Designing a minibinder against an HTH arsR-type domain-containing protein

The target is a bacterial HTH arsR-type domain-containing protein.

Target sequence: MNSLAEILSSKIRAEIFRLLFGVSDKALHMRDIERRSGFAIGTIQGALKKLSNLDLVLKEIDGNRTYYRANKNHPLYGDIHNLVLKTTGLVDVLKSALDTKKIKLAFVFGSFAKREEIAESDIDIMVIGGLGLRDVTKLLSNTEGKILREINPHVFSENEFIKKNKEQDHFISQVVSGAKIFIIGSNDELKTMVG

Starting binder sequence: GKLTEEELIEINVKAMLEAGDSNFVVALAELDPEFKELAKAAKEVADNPDSEENRRKFVEAMSEEQRKSFARILQLRYMFAMEDKKDEQ

Structure prediction before any mutation:
């Protein structure tokens, strides 16, 4: 739980990053940040000012209200996003749900992995192994409730995936070459499988 | 000549350990349990901060992707340190 705070050397930074750089990309009002983080508003104001000075957080005005959002154009955005996902349990929850020897590789791809997602975006996950779509969907059923996002599984056997990659299938080629967040296995293992 | 990426990481890890910041190194390495050998190497660094061999082993245990990620997180921490220092004026 406190790994993000140790990595960021600040409990308030960790909470702001969890709220703004994680699964949700919504802009939040100061009071929303206060309520959900549990820190006093003055402490939050100070922390947000520093993050804005570093161009990590953007201030948005809507009427009389001020909202804050992660700056997705920041060069470090992707690294921070991955850090938050790993430390707030998304990766761990997915790994626990998919922890079976029948799965060889599993990874998040698409807009979520590219850091282009919107608030309602599905989480696209590739699953390669010995299970079919029905089995994978069953494994993930509890996870969707925990993270309040739909998970869109793309399920292949190892042979199926290798065949489609050899055929230079447009979708598979983009997945292999694109950004990925691994849940089961690694990029080296993927390269070995398709090489 | 110019320092390699590996040498830069080793120098920064040494500086952090001398400042007493061993929890960051361990926390970052433990973030991805797939890389148990990296986490083990990070704990060995934390347990004996003066060991040049342990620091070298930690950096050598990293993949190229891990080294890039580590360097970017180090950059982030440096940015925070500089911003926080402005408040001490």
């Amino acid at each position: 739980m406190n790994s993000l705070a140790e990595i960021l050397s600040s409990k308030i930074r960790a909470e702001i990053f969890r709220l703004l750089f994680g699964v949700s990309d919504k802009a939040l009002h100061m009071r929303d940040i206060e309520r959900r983080s549990g820190f006093a508003i003055g402490t939050i104001q100070g922390a947000l000012k520093k993050l804005s000075n570093l161009d990590l957080v953007l201030k948005e005005i809507d009427g009389n209200r001020t909202y804050y959002r992660a700056n997705k154009n920041h060069p470090l955005y992707g690294d921070i996003h991955n850090l938050v996902l790993k430390t707030t349990g998304l990766v761990d929850v997915l790994k626990s749900a998919l922890d079976t020897k029948k799965i060889k590789l599993a990874f998040v791809f698409g807009s979520f992995a590219k850091r282009e997602e919107i608030a309602e975006s599905d989480i696209d996950i590739m699953v390669i192994g010995g299970l079919g779509l029905r089995d994978v969907t069953k494994l993930l059923s509890n996870t969707e409730g925990k993270i309040l996002r739909e998970i869109n599984p793309h399920v292949f056997s190892e042979n199926e995936f290798i065949k489609k990659n050899k055929e230079q299938d447009h979708f598979i080629s983009q997945v292999v070459s694109g950004a990925k967040i691994f849940i089961i296995g690694s990029n080296d293992e993927l390269k070995t499988m398709v090489g | 000549g110019k320092l390699t990426e590996e040498e830069l990481i080793e120098i920064n890890v040494k500086a952090m350990l001398e400042a007493g910041d061993s929890n960051f190194v361990v926390a970052l390495a433990e973030l991805d349990p797939e890389f148990k050998e990296l986490a083990k190497a990070a704990k060995e660094v934390a347990d004996n901060p003066d060991s040049e061999e342990n620091r070298r082993k930690f950096v050598e245990a990293m993949s190229e992707e891990q080294r890039k990620s580590f360097a970017r997180i180090l950059q982030l921490r440096y940015m925070f340190a500089m911003e926080d220092k402005k408040d001490e004026q």

All structures and binding outcomes described here are inferred by computation, not measured.

1. The mutant L31D, Q75W, F80E, D84W is predicted to bind far worse than the starting design, which remains the incumbent. Binder F80 normally lies against target R13, F17, L51, L54 and L56, binder L31 against target L83, K86 and T87, and binder D84 forms salt bridges with target R13 and K50. Replacing hydrophobic side chains with acids while removing those bridges is plausibly costly, but the mutant cannot be placed reliably on the target.

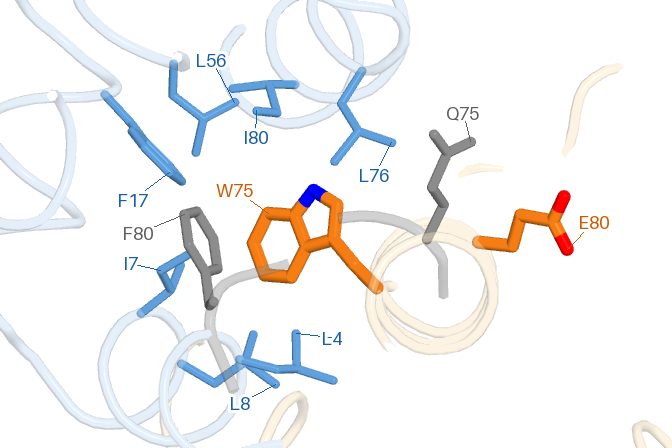
Q75W and F80E with target F17, L56 and L76, showing old side chains in gray, new ones in orange and target residues in blue. Dashes in these pictures mark polar contacts in a single prediction; a bond that most other predictions lack is treated as absent in the text.

2. Together, A27V, E34S, M79F and D84H are predicted to impair binding severely, and are dropped. In the incumbent, binder A27 rests against target E6, and binder M79 against target L54 and L76. Bulkier residues may crowd these sites, and histidine lacks the negative charge that suits target R13 and K50. With no dependable model of the complex, these remain guesses.

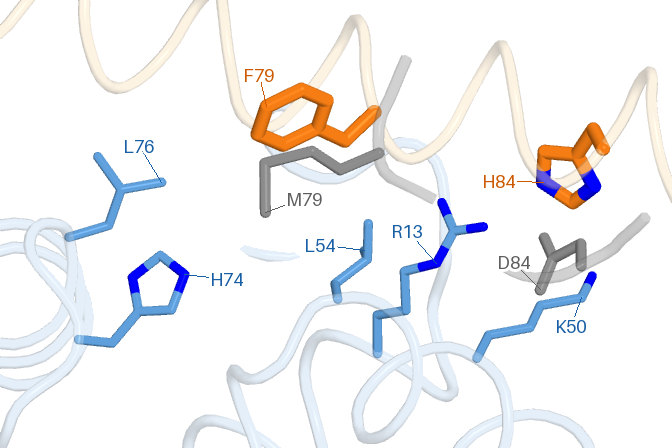
M79F and D84H with target R13, K50, L54 and L76.

3. L31V with L76I leaves predicted binding about the same, so the incumbent stays. The shorter binder V31 keeps target T87 but loses L83 and K86, while binder I76 keeps target I80 but loses target L76. Among other shifts, binder L28 gains contact with target I7 and binder F80 with target L8, which may offset the losses.

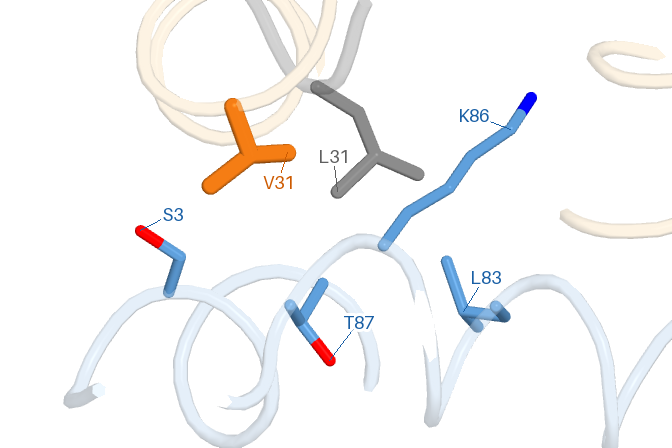
L31V with target S3, L83, K86 and T87.

4. The mutant E34T, L76I, F80R, E83Q is a far poorer predicted binder and is set aside. Its position on the target is uncertain. Since L76I is tolerated in mutant 3, suspicion falls on the other swaps. F80R is a reasonable candidate, because it would bring a positive charge into a largely hydrophobic patch beside the positive target R13.

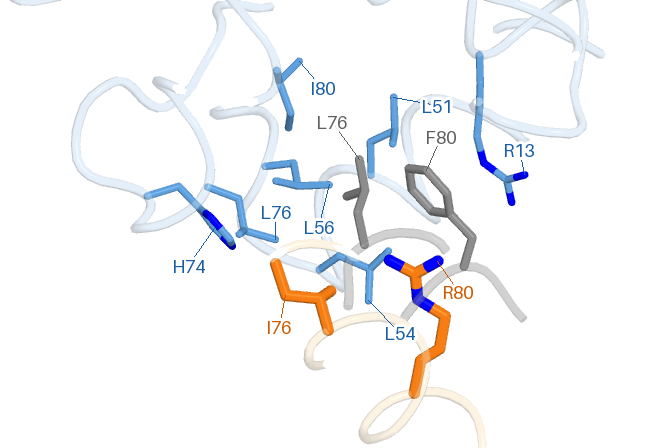
F80R and L76I laid onto the incumbent's pose, with target R13, L54, L76 and I80.

5. With F24I and F80E, the design is predicted to bind worse, and neither swap is kept. Binder I24 only grazes target I7, which F24 contacts more fully. Binder E80 forms a salt bridge with target R13 but gives up target F17, L51, L54 and L56. The bridge from binder D32 to target K86 also disappears, as does the hydrogen bond from binder R77 to the backbone of target E6. The new charge pair apparently cannot repay these losses.

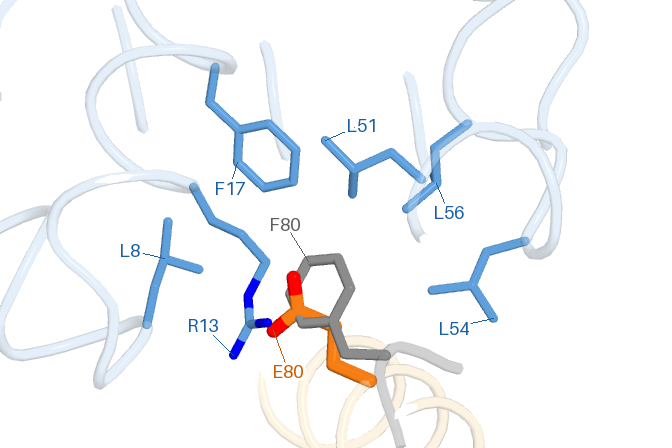
F80E with target R13, F17, L51, L54 and L56.

6. S69N, I73V, M79G and F80R give a far poorer predicted binder, leaving the incumbent in place. Binder S69 and I73 have little contact to lose. Glycine at binder position 79, however, removes the side chain covering target L54 and L76 and may loosen helix 5, while binder R80 may repel target R13. No trustworthy arrangement of the complex emerges to check either idea.

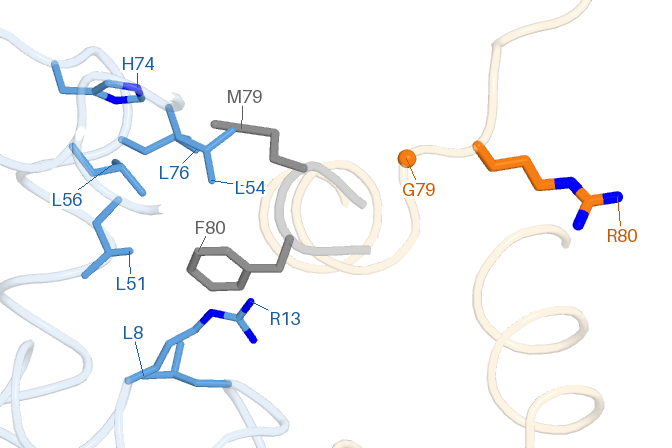
F80R and M79G laid onto the incumbent's pose, with target R13, L54, L56 and L76.

7. A27H and S69R make no clear difference to predicted binding and are not carried forward. Binder H27 meets target E6, as the alanine does. Binder R69 brings a like charge close to target K86, but binder E34 gains a salt bridge to that lysine, so repulsion and attraction may roughly cancel.

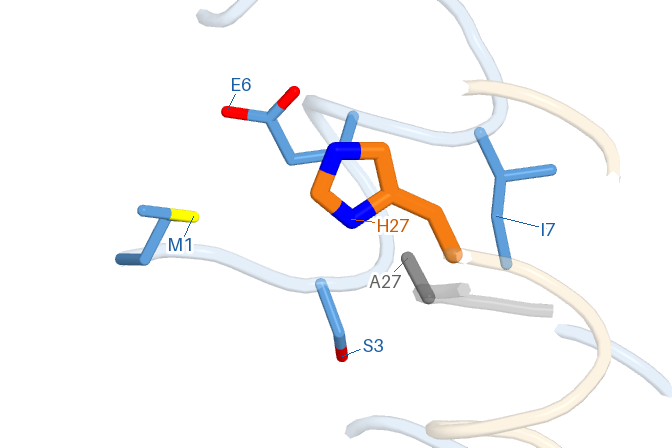
A27H with target S3, E6 and I7.

8. The mutant L17Y, D32V, E34Y, F80L is predicted to bind about as well as the incumbent, which stays. Binder L80 keeps only target R13 among the ring's partners, while binder L76 picks up target F17. Binder V32 forfeits the salt bridge to target K86, binder Y34 merely brushes that lysine, and binder Y17 makes no lasting contact. In this combination, an aromatic ring at binder position 80 appears dispensable.

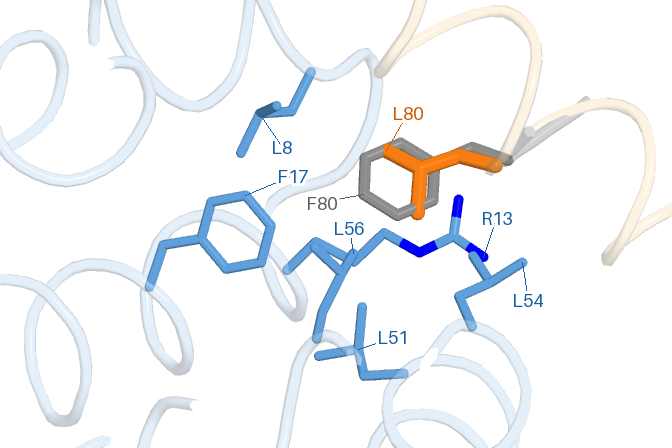
F80L with target R13, F17, L51, L54 and L56.

9. F24W with L31V is predicted to improve binding, and this mutant becomes the incumbent. Binder W24 touches target E6 and I7 only lightly, and binder V31 exchanges target L83 and K86 for S3 while keeping T87. Binder A27 also gains target S3, and binder L28 gains target I7, suggesting that helix 2 fits better against the start of the target chain. L31V brings no gain in mutant 3, which hints at the tryptophan, although neither swap is tested alone.

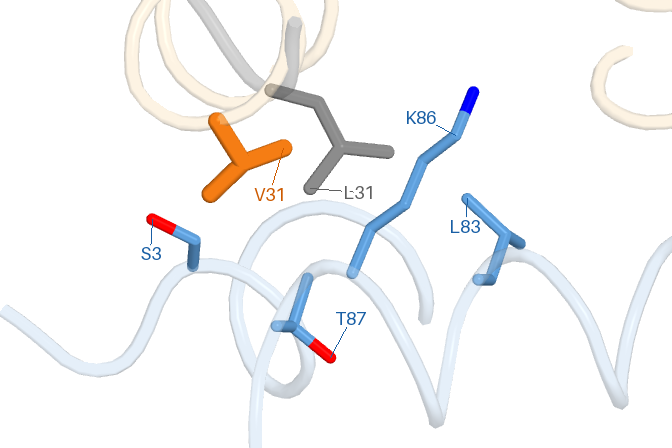
L31V with target S3, L83, K86 and T87.

10. Adding L17K, A19D, V31L and F80L yields a far better predicted binder, the new incumbent, with W24 retained. The restored binder L31 meets target S3 and T87 just as valine does, and binder W24 now settles against target I7. Binder L80 keeps target R13 but loses the ring's hydrophobic partners. Binder K17 and D19, in helix 1, have no persistent target contact, though they might influence the binder's own fold. The contacts do not explain so large a gain.

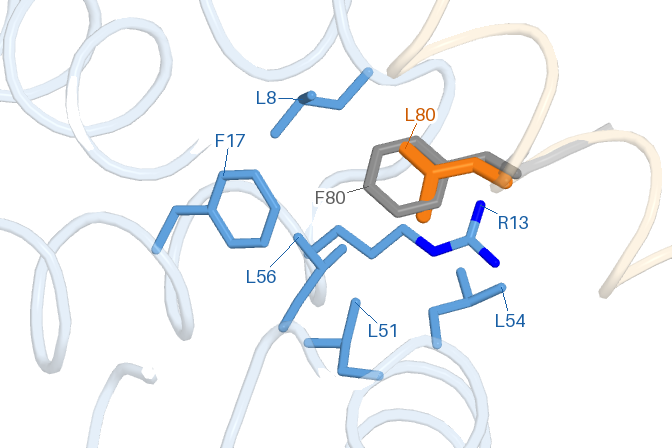
F80L with target L8, R13, F17 and L54.

11. L28I and E83F are predicted to impair binding, so the incumbent stands. Binder I28 still meets target I7. Binder F83 lies along target K50, N53 and L54 as the glutamate does, but cannot hydrogen bond to N53 and offers no negative charge near K50. This polar edge may prefer an acid, although binder L31 also loses target S3.

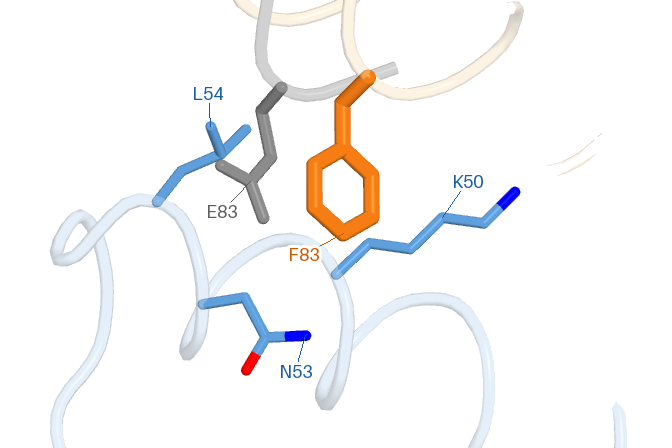
E83F with target K50, N53 and L54, the old binder laid onto the new pose.

12. The mutant L28R, E30R, R72K, M79L is predicted to bind far worse and is discarded. Binder R28 still reaches target I7 but puts a positive charge near target K86, and binder R30 loses the glutamate's hydrogen bond to target S3. Binder K72 stays against target L76 and D79, yet lacks the arginine's salt bridge to D79 and hydrogen bond to the backbone of target P75. Binder L79 preserves contact with target L54. Repulsion and lost polar contacts are the likely costs.

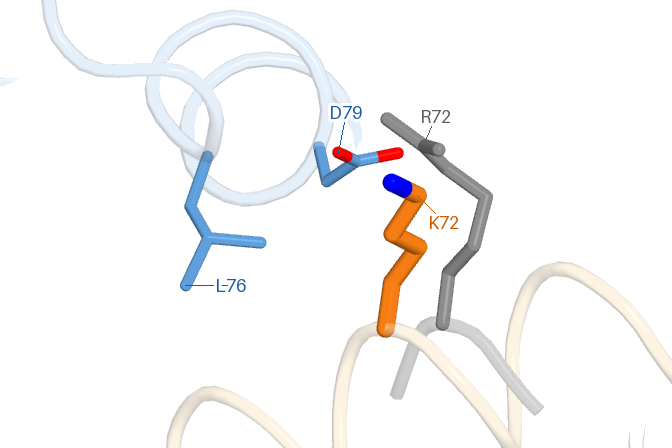
R72K with target L76 and D79, the old binder laid onto the new pose.

13. A27G, D32L, R72P and L76I make a much poorer predicted binder, and none is kept. Binder G27 scarcely reaches target S3 and E6, and binder L32 touches target K86 without a salt bridge. Binder P72 retains only a simple contact with target D79, and binder I76 loses target L76. Glycine and proline also tend to destabilize helices, so helices 2 and 5 may both suffer.

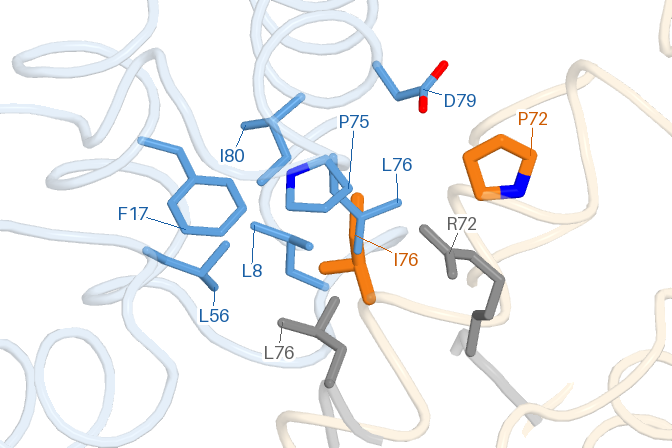
L76I and R72P with target F17, P75, L76, D79 and I80.

14. With K2P, K17L, D19A and A71K, the design is predicted to bind far worse, and the incumbent holds. None of these positions contacts the target consistently before or after, and binder L31 parting from target S3 hardly explains the drop. The swaps at 17 and 19 undo part of mutant 10, which fits an indirect benefit from those charged residues, but K2P or A71K could also be responsible.

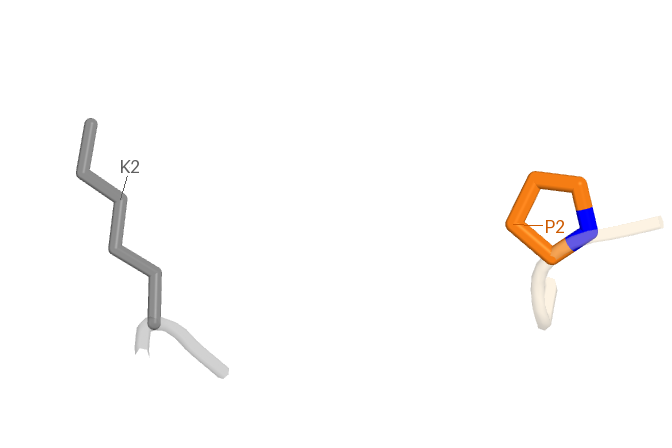
K2P with the old binder laid onto the new pose and no target residue near enough to draw.

15. E30S, R72E, L80G and D87T are predicted to impair binding greatly and are dropped. In the incumbent, binder E30 hydrogen bonds to target S3, binder R72 pairs with target D79, binder L80 leans on target R13, and binder D87 pairs with target K50. The mutant has no reliable placement, but it would presumably set an acid against target D79 while weakening or removing the other contacts.

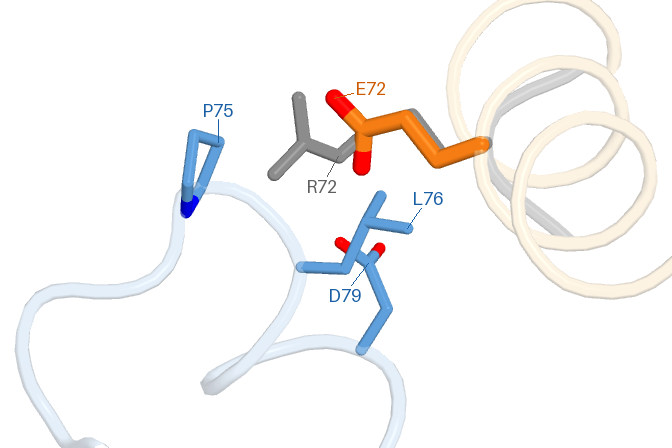
R72E laid onto the incumbent's pose, with target P75, L76 and D79.

16. The mutant S22G, W24F is a far poorer predicted binder and is not adopted. Binder W24 spans target E6 and I7, whereas F24 reaches only I7, and binder L31 loses target S3. This agrees with mutant 9 in suggesting a role for the larger ring. Still, glycine at binder position 22, which makes no regular target contact, could contribute by loosening its loop.

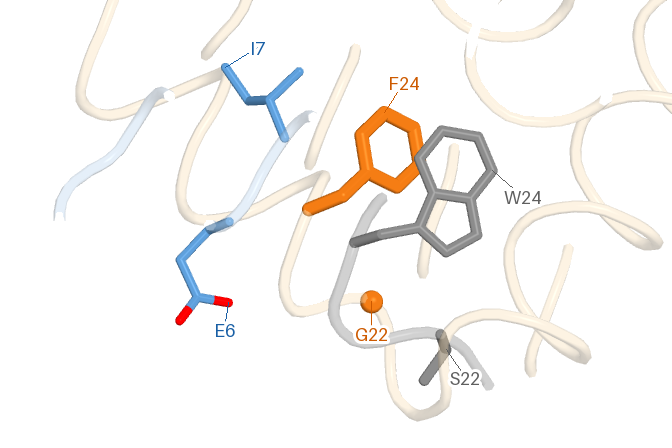
W24F and S22G with target E6 and I7.

The best design overall is mutant 10, which differs from the start by L17K, A19D, F24W and F80L. It is predicted to bind far better than the starting design, and its interface is modelled with confidence.

Final binder sequence: GKLTEEELIEINVKAMKEDGDSNWVVALAELDPEFKELAKAAKEVADNPDSEENRRKFVEAMSEEQRKSFARILQLRYMLAMEDKKDEQ

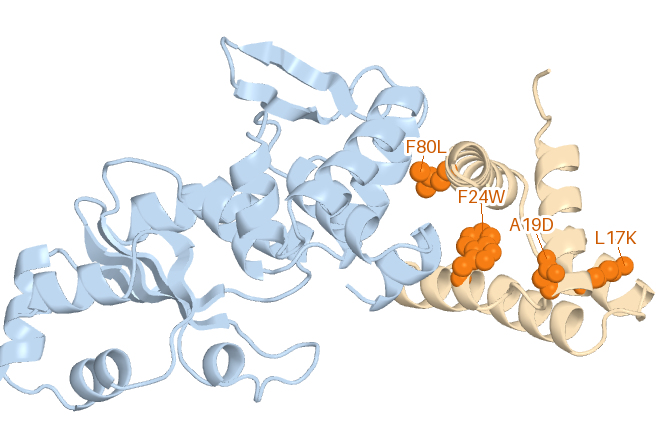
The final complex, with the target in pale blue, the binder in pale orange and the side chains that differ from the start as orange spheres.

The predictions favor a binder that engages this target through helices 2 and 5. On helix 2, they favor a large aromatic residue at binder position 24, with A27, L28 and L31 completing the cover over target S3, E6, I7 and T87. On helix 5, they favor hydrophobic residues at binder positions 76, 79 and 80, facing target R13, F17, L54, L76 and I80. Either leucine or phenylalanine serves at binder position 80.

Around these contacts, the favored design supplies polar partners: binder E30 for target S3, binder D32 for target K86, binder R72 for target D79 and the P75 backbone, and the binder acids E83, D84 and D87 for target R13, K50 and N53. Binder K17 and D19 may help indirectly. The predictions disfavor combinations that put a charge at binder position 80, introduce glycine or proline into the contacting helices, or replace binder R72, E83 or D84. Because every mutant combines swaps, each single-position preference remains an inference.